# Fitting a minibinder to a strand edge on a Nudix hydrolase domain

An exposed β-strand edge offers backbone hydrogen bonds, but a partner has to displace water to make them while accommodating the aromatic, aliphatic and acidic side chains nearby. That is the problem at this site on a Nudix hydrolase domain-containing protein from Actinomycetes. All structures and binding outcomes here are computed, not measured.

Target sequence: MAAHNRSFTVGHDVEVPVPAPGQAWTVGAIILNHNGEAFAQKRSPDRSLFPGTWDIVGGHVEAGETLLDALAREVLEETGWHLRHVERFLGIATWTGDDGAGLRHEADYLVKVDGDLDHPALEWSKHPSYGWFGPQDLARLKENRLPGEFLIHDLISRALRDHTGGS

Starting minibinder, 63 residues: MSEKEIKEKMIEVLEEILKEPNVLPTSVYVYLPKLGLQAEVYAEDEEDAREKIEELKEEVEEL

The binder's first strand and the loop before it pair with the target's backbone from Ile92 to Thr96. Its first helix lies against target Thr94 and Leu103, and its second strand reaches target Glu149 and Asp154. Each trial modifies the parent, meaning the best design so far.

## Trial 1: V13D

Incorporating V13D is predicted to boost affinity greatly. In the binder's first helix, Val13 only grazes target Leu103, whereas Asp13 rests against target Thr96 and hydrogen-bonds to it. Binder Met10 also settles onto target Thr96 and Gly97, and binder Tyr31 gains a backbone bond to target Asp98. A carboxylate suits threonine's hydroxyl and plausibly anchors the helix. This variant becomes the parent.

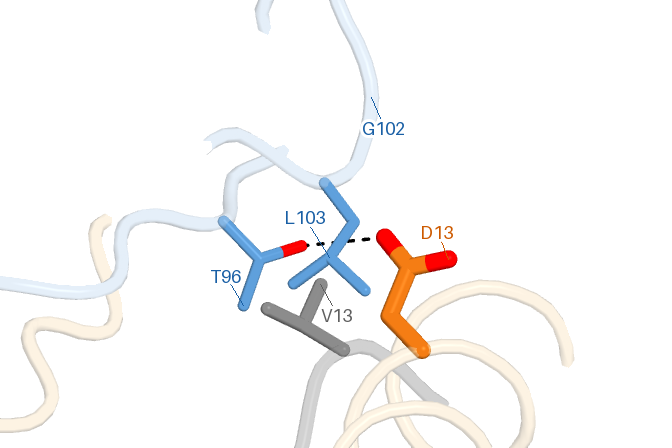
V13D near target Thr96, Gly102 and Leu103, with the old binder overlaid on the new pose, the old side chain gray, the new orange and target residues blue. Each close-up shows one of several predicted models, with close polar atoms joined by dashes; only those that persist from model to model count as bonds in the text.

## Trial 2: P25A/K34R

Consider P25A/K34R, which sharply worsens modelled binding. In the parent's loops, Pro25 brushes target Ile92 and Thr94, while Lys34 lies against target Asp98 and bonds to it through the backbone. The variant cannot be placed reliably, so its contacts are unknown and neither change can be singled out.

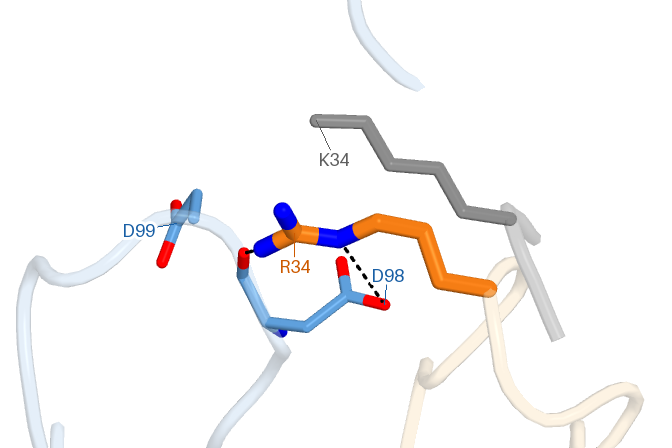
K34R beside target Asp98 and Asp99.

## Trial 3: K34R

Taken alone, K34R is expected to bind less tightly than the parent. Binder Arg34 keeps lysine's contacts with target Asp98, adding a salt bridge and a hydrogen bond to that residue's backbone. These gains do not explain the loss. The steeper fall in trial 2 suggests that P25A carries a cost too.

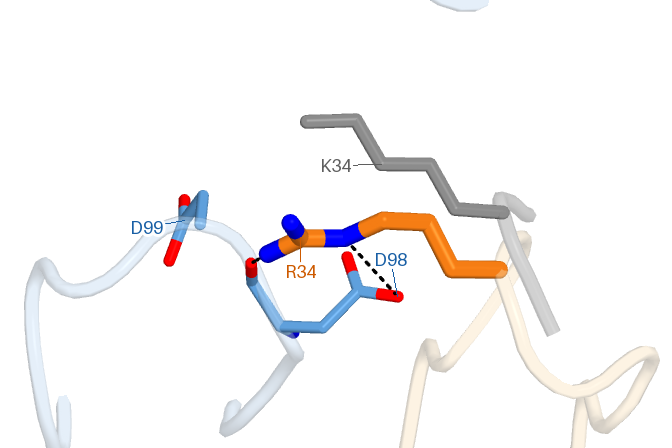
K34R as a single change, with target Asp98 and Asp99.

## Trial 4: Y42F

Given Y42F, the model expects greatly diminished binding. Tyr42, on the binder's second strand, hydrogen-bonds to target Asp154 and leans on both it and target Arg158. Phe42 keeps only the arginine contact. Since just the hydroxyl is removed, its donation to the carboxylate probably matters.

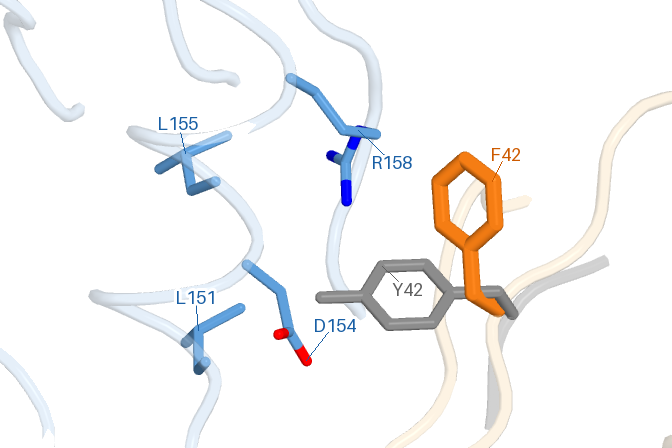
Y42F among target Leu151, Asp154, Leu155 and Arg158.

## Trial 5: I17V/L32E

Incorporating I17V/L32E leaves predicted affinity about the same. Shortening binder Ile17 in the helix preserves contact with target Leu103 but gives up target Thr94. On the binder's first strand, Glu32 trades leucine's contact with target Gly97 for hydrogen bonds to the target backbone at Asp98 and Asp99. Gains and losses may cancel, and the parent stays.

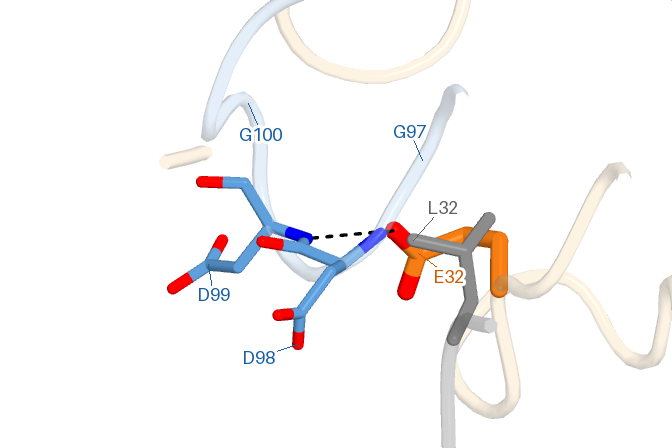
L32E alongside target Gly97, Asp98, Asp99 and Gly100.

## Trial 6: V23L

Consider V23L, which makes computed binding much worse. The binder's loop residue Val23 nestles against target Trp25, Ile92 and His105, while Leu23 finds no lasting contact. Binder Thr26 also loses its backbone pairing with target Ile92. Leucine may be too long for this niche.

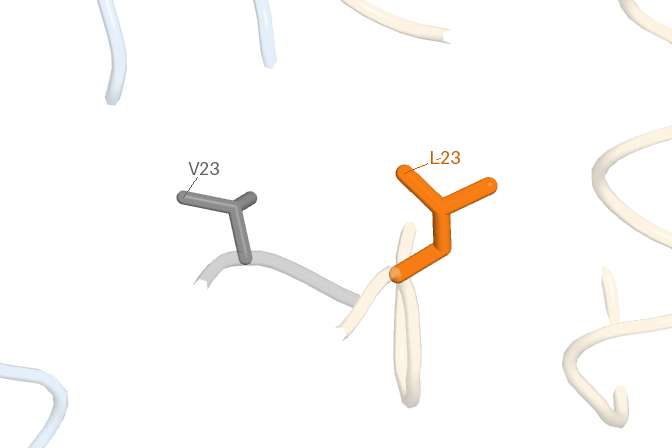
V23L with the old binder overlaid on the new pose and no target residue close enough to draw.

## Trial 7: D13V/P33L

The D13V/P33L variant is predicted to bind far less tightly than the parent. Binder Val13 forfeits the hydrogen bond to target Thr96, binder Leu33 loses proline's contact with target Asp98, and the pose shifts. Reversing trial 1 could account for the damage, leaving the effect of P33L uncertain.

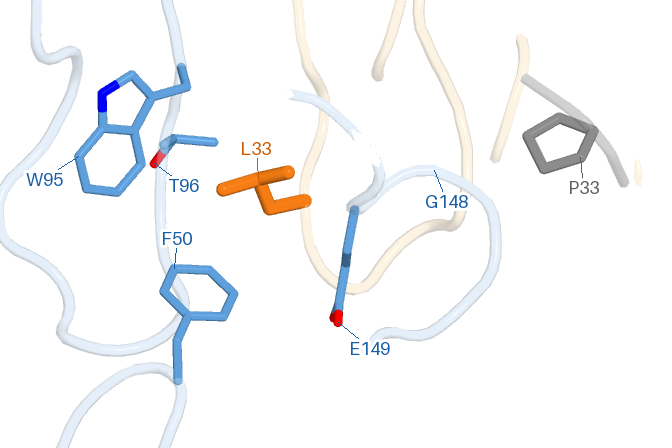
P33L with the old binder overlaid on the new pose, showing target Phe50, Trp95, Thr96 and Glu149.

## Trial 8: N22D/Y42S

Given N22D/Y42S, much weaker binding is expected. In the parent, loop residue Asn22 hydrogen-bonds to target Gln23 and the backbone of target Val18, while Tyr42 engages target Asp154 and Arg158. Neither replacement holds a steady contact. Aspartate lacks asparagine's donor group and serine probably lacks the reach, but their effects cannot be separated.

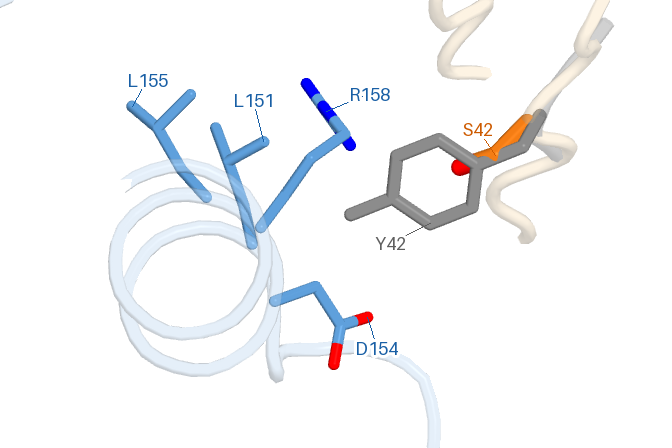
Y42S with target Leu151, Asp154, Leu155 and Arg158.

## Trial 9: Y42Q

Incorporating Y42Q reduces predicted affinity. Binder Gln42 hydrogen-bonds to target Arg158 but loses tyrosine's packing and its bond to target Asp154. Keeping a polar link may explain why glutamine costs less than phenylalanine.

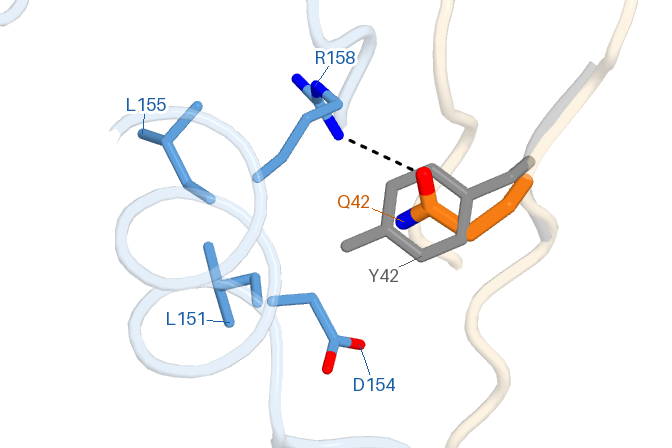
Y42Q facing target Leu151, Asp154, Leu155 and Arg158.

## Trial 10: V23A/E40K

Consider V23A/E40K, which weakens modelled binding. Binder Ala23 leaves valine's niche, merely skimming target Glu15 and Ile92. On the binder's second strand, Lys40 removes a like-charge approach to target Asp154 but loses glutamate's hydrogen bond to the backbone of target Leu151. Any electrostatic relief appears outweighed, though either change could be responsible.

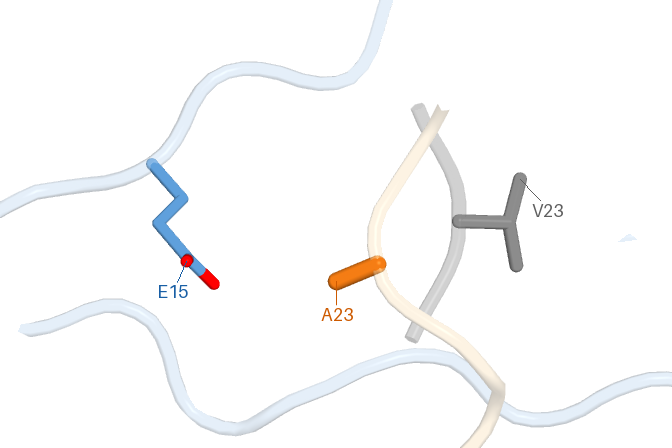
V23A near target Glu15, with the old binder overlaid on the new pose.

## Trial 11: L24I

Taken alone, L24I is predicted to bind far more tightly than the parent. Both side chains at this binder loop position only graze target Ile92, so direct contact does not explain the gain. Nearby, binder Glu20 now rests on target Gln23 and binder Thr26 on target Gly91, hinting that β-branching reshapes the loop. The change is carried forward.

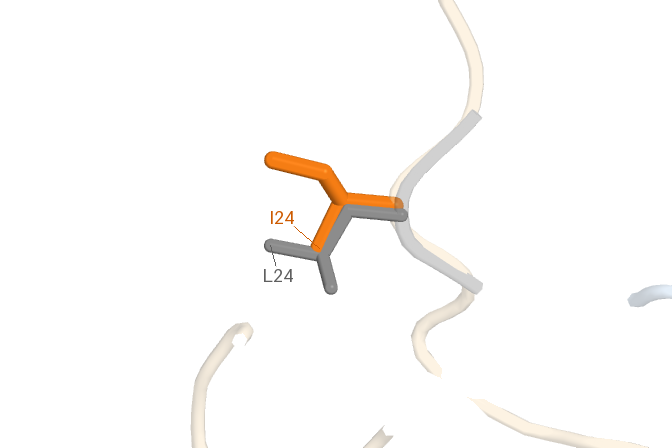
L24I, with no target residue near enough to draw.

## Trial 12: V30L

Given V30L, the model expects essentially unaltered binding. On the binder's first strand, valine and leucine both make only glancing contact with target Thr96, which may explain the tolerance. Added contacts with target Asp98 elsewhere bring no clear benefit, and the parent is retained.

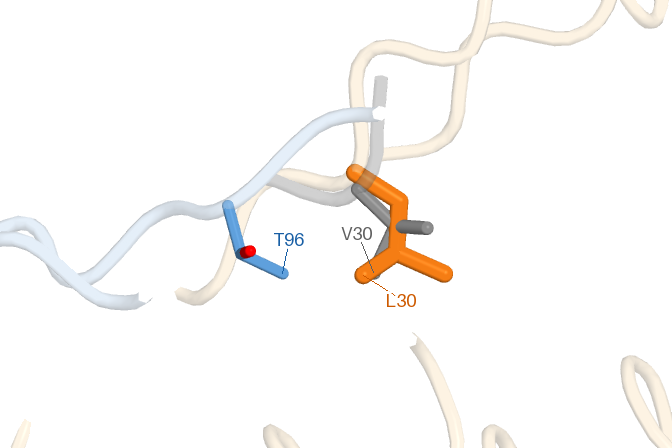
V30L next to target Thr96.

## Trial 13: T26I/L32K

Incorporating T26I/L32K cuts computed affinity steeply. Binder Thr26 sits on target Gly91 and bonds to the backbone of target Ile92 through both main chain and hydroxyl. Ile26, which has no hydroxyl, scarcely touches Ile92. Binder Lys32 keeps leucine's contact with target Asp98 but loses target Gly97. Unfastening the strand's end is a plausible cause, although neither change is isolated.

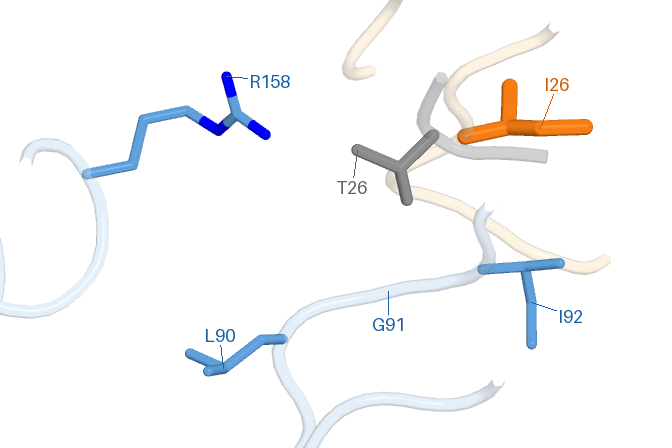
T26I near target Leu90, Gly91, Ile92 and Arg158.

## Trial 14: Y31P

Consider Y31P, which severely worsens predicted binding. Tyr31, on the binder's first strand, lies against target Leu49, Phe50 and Trp95 and pairs with the target backbone at Thr96 and Asp98. No dependable pose emerges for the variant. Proline lacks both the aromatic ring and the backbone NH, so it probably disrupts packing and pairing together.

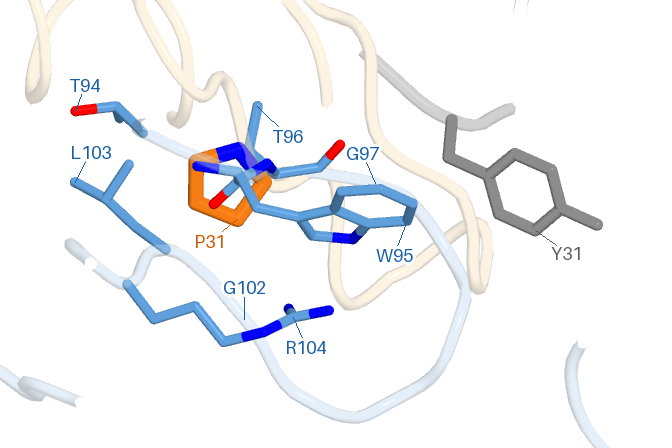
Y31P overlaid on the parent's pose, with target Thr94 through Gly97 and Gly102 through Arg104.

## Trial 15: P33I

On its own, P33I is expected to bind much less tightly than the parent. Binder Pro33 has only marginal contact with target Asp98 in this parent, yet the variant has no trustworthy pose. Proline's value may lie in constraining the loop that follows the strand.

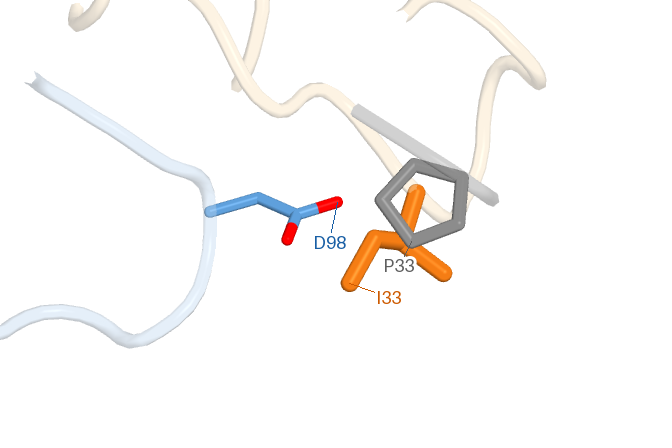
P33I beside target Asp98.

## Trial 16: M10L/T26G

Given M10L/T26G, modelled binding is greatly diminished. The parent's Met10 covers target Thr96 and Gly97, and its Thr26 fastens onto target Gly91 and Ile92. The variant's placement is too uncertain to assign contacts. Leucine's shorter reach, or glycine's flexibility and missing hydroxyl, could contribute.

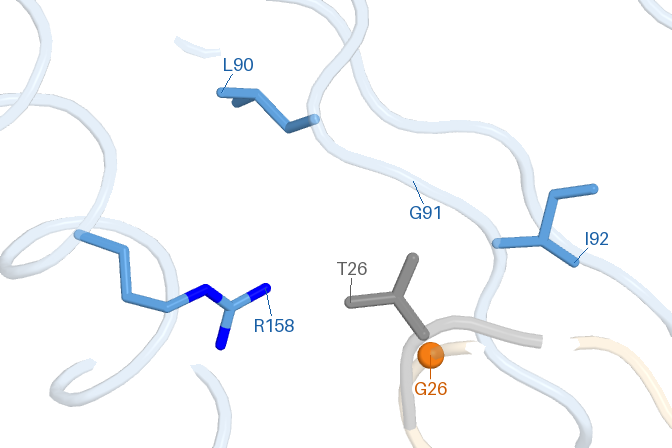
T26G with target Leu90, Gly91, Ile92 and Arg158.

## Trial 17: Y29F/Q38A

Incorporating Y29F/Q38A raises predicted affinity. Binder Phe29 keeps tyrosine's strand pairing and contacts with target Trp95 and Leu151, while exchanging target Ala93 for Phe50. On the binder's second strand, Ala38 replaces glutamine's hydrogen bond to target Glu149 with packing against target Leu146 and Glu149.

Binder Tyr31 also reaches target Leu146 and bonds to the backbone of target Phe50, although binder Tyr42 loses target Arg158. Trimming polar groups may let this largely hydrophobic patch fit more closely. Neither change can take sole credit, and both enter the parent.

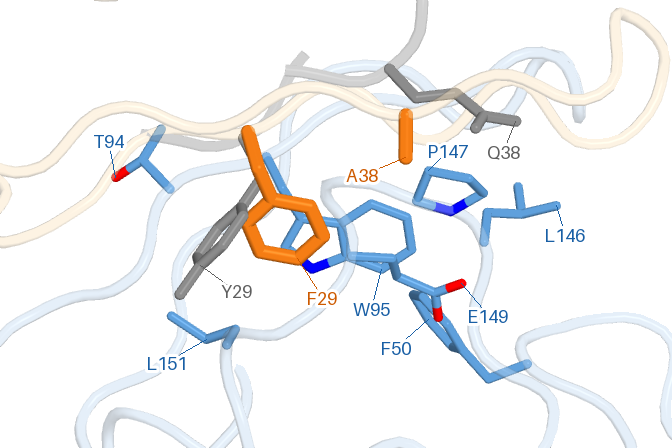
Y29F/Q38A among target Phe50, Trp95, Leu146, Glu149 and Leu151.

## Trial 18: K34E

Consider K34E, which worsens computed binding. Binder Lys34 touches and hydrogen-bonds to target Asp98, whereas Glu34 only brushes target Leu146. The pose shifts, and binder Met10 leaves target Thr96 and Gly97. Repulsion from the target's acidic loop is a likely cause, though arginine's result shows that positive charge alone is insufficient.

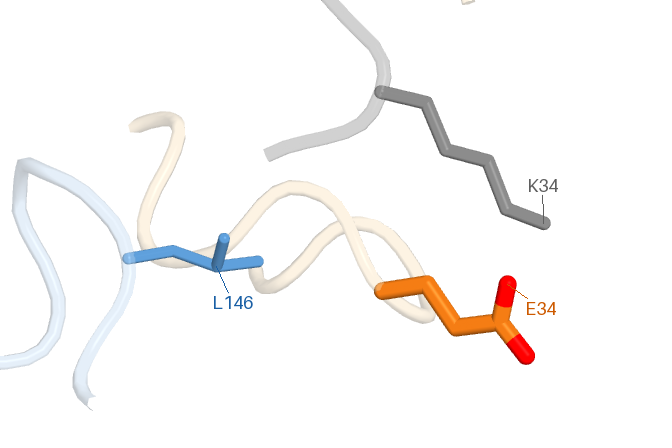
K34E near target Leu146, with the old binder overlaid on the new pose.

## The resulting design

The best design comes from trial 17 and carries V13D/L24I/Y29F/Q38A. It is predicted to bind far better than the start, with a confidently modelled interface.

Final sequence: MSEKEIKEKMIEDLEEILKEPNVIPTSVFVYLPKLGLAAEVYAEDEEDAREKIEELKEEVEEL

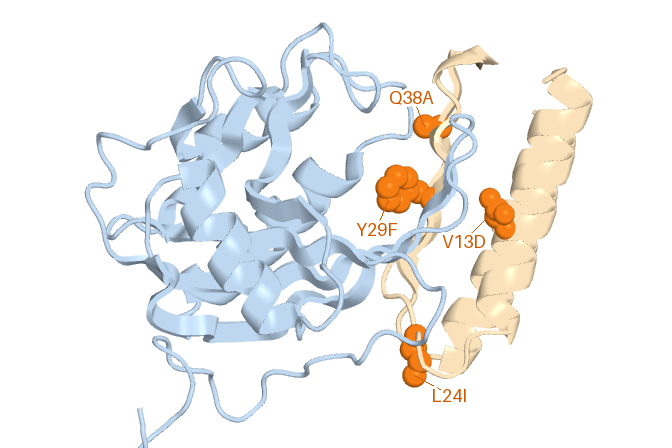
The final complex, with the target pale blue, the binder pale orange and the V13D/L24I/Y29F/Q38A side chains as orange spheres.

## What this target wants

The predictions favor a binder whose Thr26, Ser27, Phe29 and Tyr31 pair with the target backbone from Ile92 to Asp98. Aromatic rings at binder positions 29 and 31 cover target Phe50 and Trp95, with Phe29 favored in combination with a small Ala38.

Around this core, the preferred binder side chains are specific: Asp13 to accept a hydrogen bond from target Thr96, Tyr42 to donate one to target Asp154, and Lys34 beside target Asp98. Compact Val23 suits the niche formed by target Trp25, Ile92 and His105. Binder Ile24 and Pro33 are favored despite little direct contact, perhaps because they shape the loops.

The predictions discourage proline at binder position 31, leucine at 23, glutamate or arginine at 34, and each tested replacement of Tyr42. Binder Asn22, Pro25, Thr26 and Glu40 are prudent to keep, although that evidence comes only from paired changes.